Reading a nanobody interface on a CARDB protein

The nanobody in this tutorial covers a patch of strands and a short helical stretch on a CARDB protein from Halogranum. Aromatic and leucine side chains lie among acidic ones here, and one strand offers its backbone for hydrogen bonding.

The target, which may be one domain of the full protein: MTAEVKVSEFDYGESDDGKLRVTATVRNETDEPTTVTLIANVTAGKGEKKQELDRSERFEIDDGSSADASFTFDVPYTRFERNGSLDLEVHSERQ

The starting nanobody: QVQLVESGGGLVQPGGSLRLSCAASGFTISDYNMIWVRQAPGKGPEWIAYITYSGVIVRDDSTKGRFTISRDNAKNTLYLQMTSLKPEDTALYYCARPGGPFLRFDYRGPGTQVTVSS

The predicted pose of the binder on its target:
Amino acid sequence: MTAEVKVSEFDYGESDDGKLRVTATVRNETDEPTTVTLIANVTAGKGEKKQELDRSERFEIDDGSSADASFTFDVPYTRFERNGSLDLEVHSERQ
Amino acid sequence: QVQLVESGGGLVQPGGSLRLSCAASGFTISDYNMIWVRQAPGKGPEWIAYITYSGVIVRDDSTKGRFTISRDNAKNTLYLQMTSLKPEDTALYYCARPGGPFLRFDYRGPGTQVTVSS
């Protein structure tokens, strides 16, 4: 079981509205079309003002192919850049 | 001249821990984004954890929180703390300095081998 579905690339930056935007590419390295849920978990800030948000998107990805996702989070980009974290989770359901 | 040199790998039993180091010279590590990557035999490279110049950490979920990236700016050194190691973690681990916006590496080290087996 060496084949898998995974995040192959990511980036993040500031949207036009000054919010956090996250992009990611998910690649299906299996030999079957696969339904994938990508979850982006974001924290921004510390202590009592810490914000925790998640966004998700579901894709069907052909074998050997990729899909792109883009999420905008309602947190200021500067808050994330100063005190943030990002976890990217991929969950797959083979068809 | 820019140089990255990894250390701390070795043979470890399943369930064990290792701390990998990446000593940087020729640049100030806190001015750049840094990444740990691993490559197992017969597989393509796999990113593990990324730390930005401002200290934001980005992780791939495949390690389930078992691996922690950090840096010591005074020692100009990047770290990867690995816990609860499994046989599938066996790989060459290397650090890199990404160039450009989309995970292109300007520099990378030769790597340190981690082998997890009974």

Numbering is sequential along each chain and follows no antibody scheme. Every structure and outcome here is a computed view of the interface, and none is a laboratory measurement.

At the start, binder residues I57 and R59 in CDR2 and D61 in the framework pair their backbone with target L86 and L88. Binder W47, Y50 and V58 gather around target F10, while V56 rests against the helix at target F80 and E81. Each variant is made from, and compared with, the best design so far, called the template.

1. What is your call on Y50->H, T52->E and V56->I in CDR2: keep, cut or indifferent? Cut; predicted binding worsens. In the template, Y50 lies against target F10, T52 against target Y12, and V56 against the helix. The variant cannot be placed reliably, so its contacts are unknown. A smaller ring or an added negative charge near this acidic surface could be responsible.

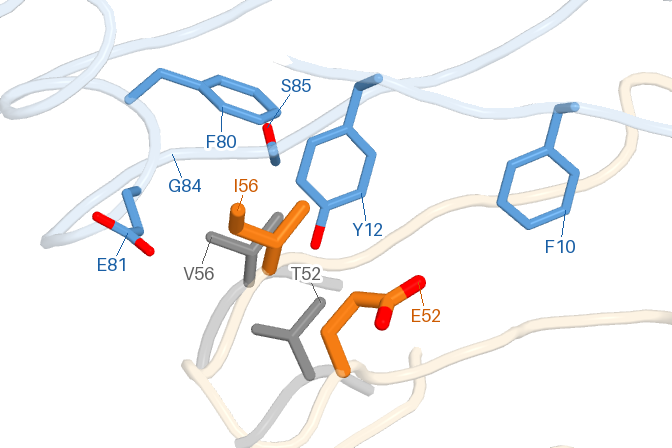
Binder V56->I and T52->E near target Y12, F80 and E81, with old side chains gray, new ones orange and target residues blue. The close-ups each come from a single predicted structure, whose polar contacts are dashed; the text follows the consensus of the predictions, so the two can differ.

2. Which direction does predicted binding move with R59->N in CDR2 and L103->F in CDR3? Downward. R59 forms a salt bridge with target D87, whereas L103 has no consistent contact. No dependable pose emerges, but short, neutral asparagine cannot make that bridge, which offers a plausible explanation.

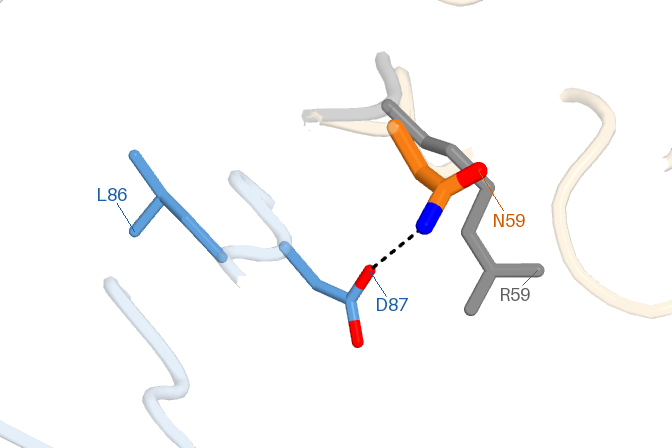
Binder R59->N beside target L86 and D87.

3. Would a variant with S54->Y, V56->N and R59->H in CDR2 bind better or worse than the template? Worse, by prediction. The original residues supply a hydrogen bond to the backbone of target E81, nonpolar contact with the helix and the bridge to target D87, respectively. The new side chains could disturb any of these, and the uncertain pose cannot tell us which.

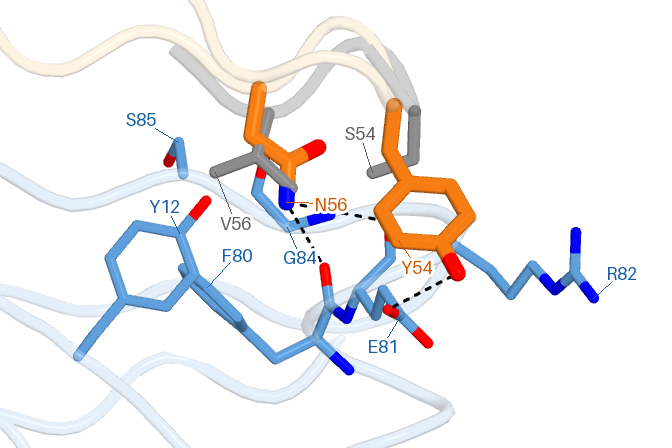
Binder V56->N and S54->Y near target Y12, F80, E81 and R82.

4. What do S54->G, R59->Y and P101->L do to affinity? They are predicted to reduce it, so the starting design remains the template. P101 in CDR3 has no stable partner on the target. The variant's placement is unclear, although glycine lacks the hydroxyl that reaches target E81 and tyrosine lacks the charge that complements target D87.

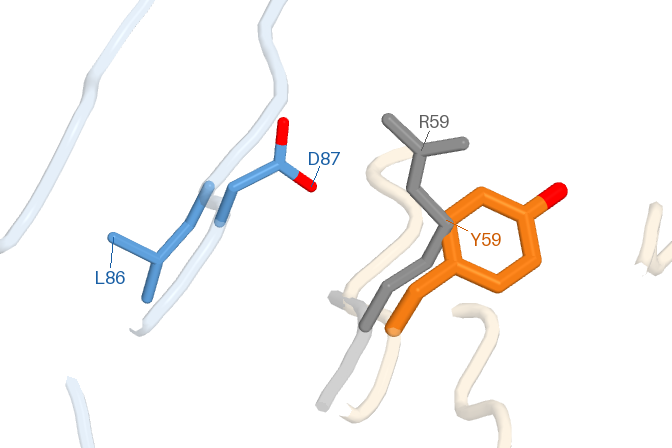
Binder R59->Y near target L86 and D87, with the variant laid onto the template's pose.

5. Would you keep or cut Y53->T and I57->K in CDR2, together with G100->P in CDR3? Keep; predicted binding improves greatly, and this becomes the template. Position 53 gives up its hydrogen bond to target E81, position 57 retains its backbone bond to target L86, and position 100 has no lasting contact before or after. Binder R59 now also nestles against target D87, though binder D61 brings a like charge near that residue. These contacts do not explain so large a gain. Lysine may suit the acidic surface and proline may stiffen the loop, but neither is tested alone.

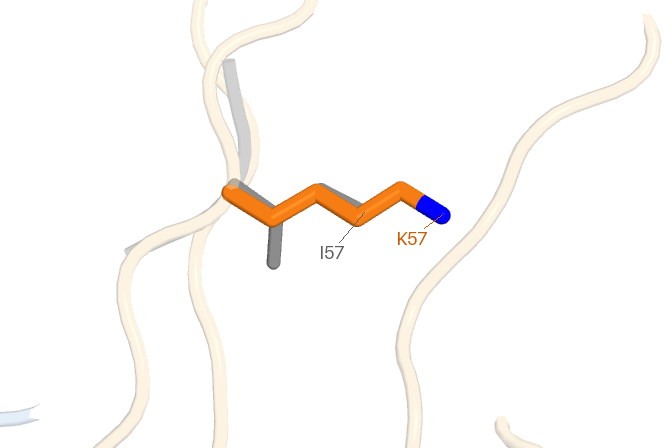
Binder I57->K, with no target residue close enough to be drawn.

6. Which way does binding go with V58->L and R59->F in CDR2? Sharply downward, in the prediction. V58 fits against target F10 and L86, and R59 pairs with target D87. With no trustworthy pose for the variant, we can only infer that leucine crowds a snug site, that the lost charge matters, or both.

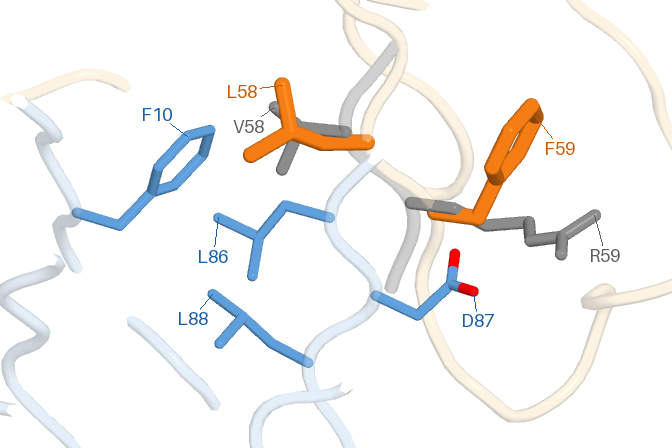
Binder R59->F and V58->L among target F10, L86, D87 and L88.

7. Is a variant with T52->L, R59->Y and F102->W expected to bind better or worse than the template? Far worse. In this template, T52 hydrogen bonds to target Y12, and F102 in CDR3 lies across target S8, E9 and F10. The mutations remove a hydroxyl, remove the charge facing target D87 and enlarge a ring. Any could contribute, since the new arrangement is unresolved.

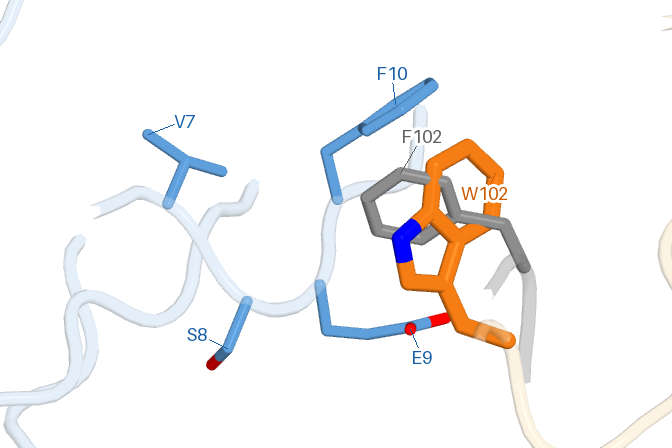
Binder F102->W near target S8, E9 and F10, with the variant laid onto the template's pose.

8. What happens to predicted affinity with Y50->S, R59->G and F102->D? It falls steeply. Y50 and F102 both cover target F10, and R59 bridges to target D87. The variant has no reliable placement. Its smaller side chains would probably leave F10 exposed, and the new aspartate could repel target E9.

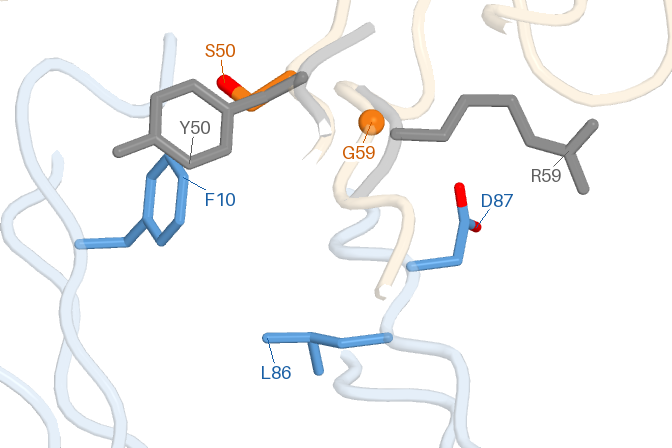
Binder R59->G and Y50->S near target F10, L86 and D87.

9. Keep, cut or indifferent: K57->H, R59->K and L103->S? Cut; modelled binding is much weaker. The backbone bonds to target L86 and L88 survive, and S103 hydrogen bonds to target E9, where leucine only grazed target S8. K59 still touches target D87 but makes no salt bridge. Arginine's longer reach and forked tip may therefore matter beyond its charge, although the other mutations could share the blame.

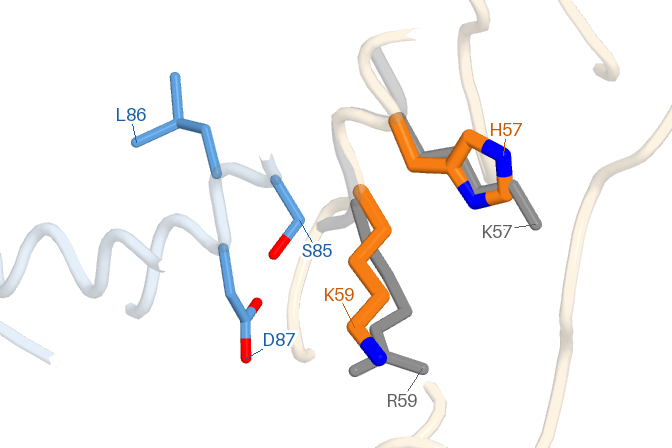
Binder R59->K and K57->H along target S85, L86 and D87.

10. Where does predicted binding move with F102->Y and L103->A in CDR3? A long way downward. F102 covers target S8 through F10, while L103 merely brushes S8. The variant yields no convincing pose, so its contacts cannot explain the drop. Perhaps the added hydroxyl fits poorly, or L103 helps support the loop.

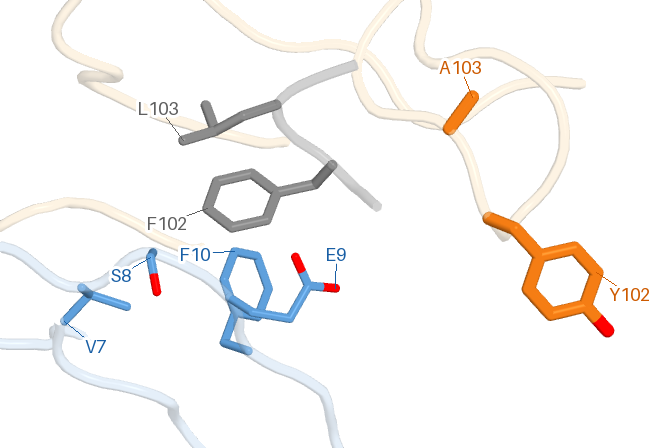
Binder F102->Y and L103->A near target S8, E9 and F10, with the variant laid onto the template's pose.

11. Would T52->S with F102->L bind better or worse than the template? Better, by prediction, and both mutations are carried forward. S52 only skims target Y12, giving up threonine's hydrogen bond and packing. L102 no longer leans on target S8, but stays against E9 and F10 and gains a hydrogen bond from its own backbone to target E9. Leucine may let the loop settle more comfortably, though the gain belongs to the pair.

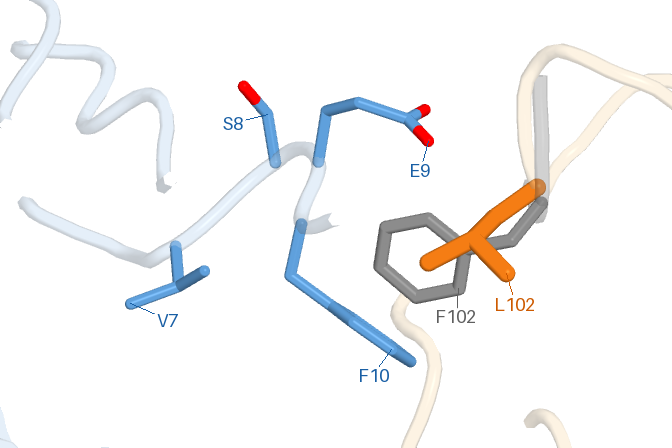
Binder F102->L beside target V7, S8, E9 and F10.

12. How do V56->Y and R59->Y in CDR2 affect affinity? They are expected to reduce it greatly. V56 now sits among target Y12, F80 and E81, where a tyrosine ring may be too bulky. Tyrosine at 59 also cannot form the salt bridge to target D87. Both explanations remain inferences, because the variant's position is uncertain.

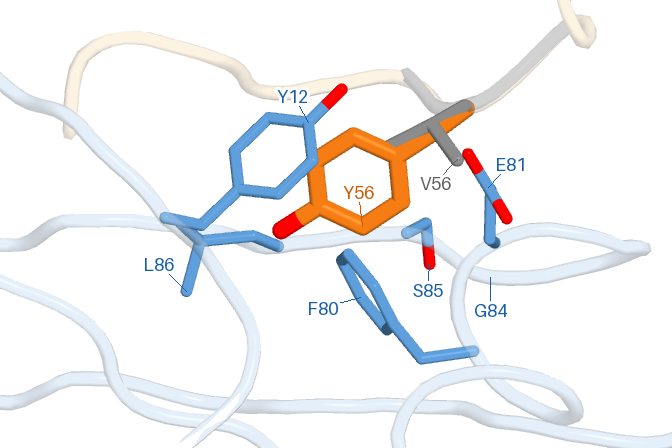
Binder V56->Y near target Y12, F80 and E81, with the variant laid onto the template's pose.

13. What is your call on Y50->D and G55->E in CDR2? Cut; predicted binding worsens severely. Y50 rests on target F10, and G55 lightly touches target G84. No clear pose is found for the variant. It trades a ring and a flexible glycine for acidic side chains, probably a poor match for an already acidic target.

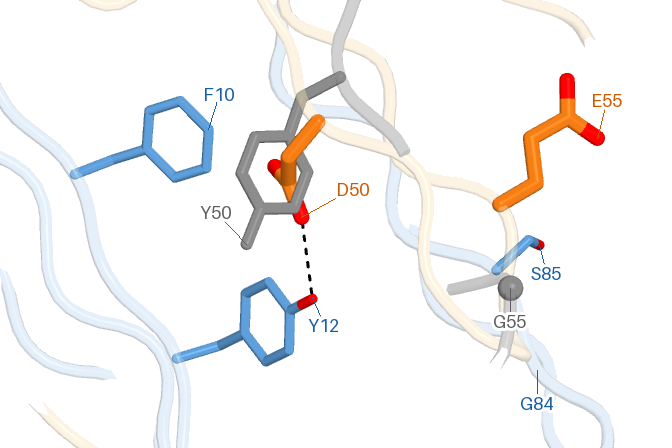
Binder Y50->D and G55->E near target F10, Y12, G84 and S85.

14. Which direction does computed binding take with K57->I, P101->G and L102->F? Downward. I57 keeps the backbone bond to target L86 but loses the one that K57 makes to target G84 in this template. G101 loses proline's faint contact with target E9, and F102 lies against target E9 and F10 without leucine's backbone hydrogen bond. A salt bridge from framework K64 to target E89 also disappears. Reversing earlier mutations at 57 and 102 supports their value, although the new glycine could also loosen CDR3.

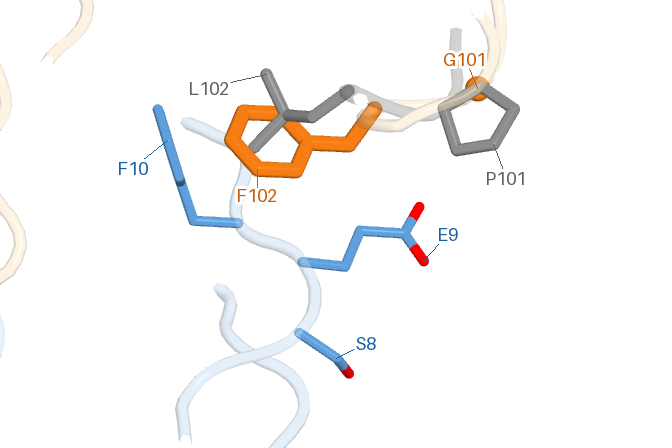
Binder L102->F and P101->G beside target S8, E9 and F10.

15. Should a variant with V56->Q and L102->I bind better or worse than the template? Much worse, according to the prediction. V56 touches target Y12, F80 and E81, and L102 meets target E9 and F10. Their replacements cannot be located with confidence. Polar glutamine may suit the aromatic neighbours poorly, and isoleucine, which branches next to the backbone, may reshape CDR3.

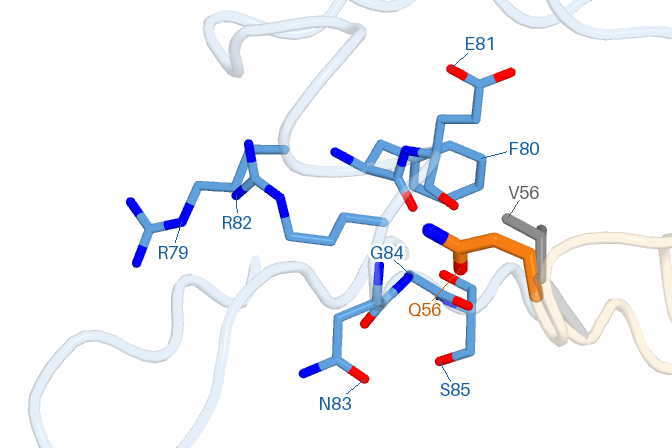
Binder V56->Q near target F80, E81 and G84, with the variant laid onto the template's pose.

16. What do Y50->M and S54->K in CDR2 do to predicted affinity? They reduce it. M50 still contacts target F10, and K54 exchanges serine's bond to the backbone of target E81 for packing and a salt bridge with that residue. Elsewhere, binder K57 loses its backbone bond to target G84, binder D61 its packing against target D87, and binder K64 its bridge to target E89. The new salt bridge seems not to repay these losses.

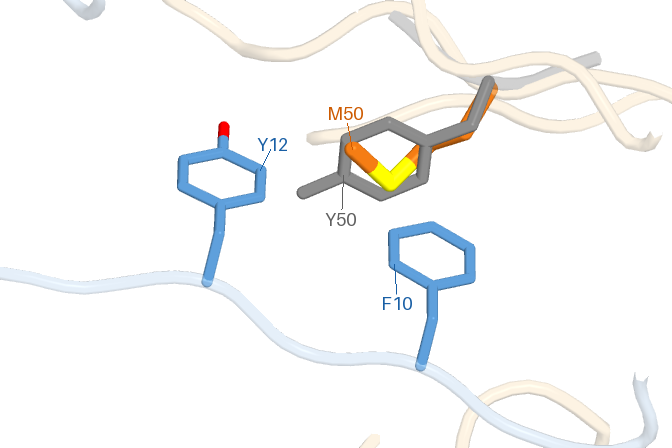
Binder Y50->M beside target F10 and Y12.

The best design overall is variant 11, which is predicted to bind far better than the start. It carries T52->S, Y53->T, I57->K, G100->P and F102->L.

Its sequence: QVQLVESGGGLVQPGGSLRLSCAASGFTISDYNMIWVRQAPGKGPEWIAYISTSGVKVRDDSTKGRFTISRDNAKNTLYLQMTSLKPEDTALYYCARPGPPLLRFDYRGPGTQVTVSS

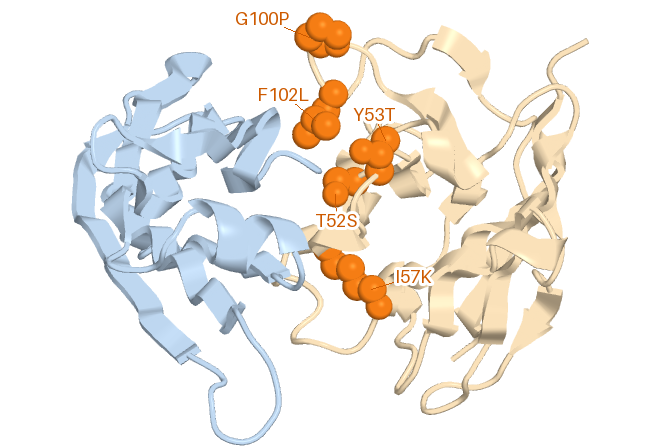
The whole final complex, with the target pale blue, the binder pale orange and the side chains that differ from the start as orange spheres.

So what does this target want from a binder? The predictions favor backbone pairing from binder K57, R59 and D61 to target G84, L86 and L88. Beside that pairing, they favor nonpolar cover for target F10 from binder W47, Y50, V58 and L102, with the backbone of L102 also bonding to target E9. At the helix, the preferred arrangement has compact valine at binder position 56 and a small hydrogen bond donor, serine, at 54.

The predictions also favor well-placed positive charges: binder R59 against target D87, and framework K43 and K64 against target E4 and E89, respectively. Every variant that replaces R59 fares worse, even with lysine, and the variant with lysine at 54 shows that a new salt bridge is no guarantee of improvement.

The changes they disfavor include replacing R59 or Y50, putting larger or polar side chains at 56, and adding acidic residues to the binding face. Because every variant combines mutations, these are preferences inferred from groups of changes, and no single mutation has been shown to cause an outcome.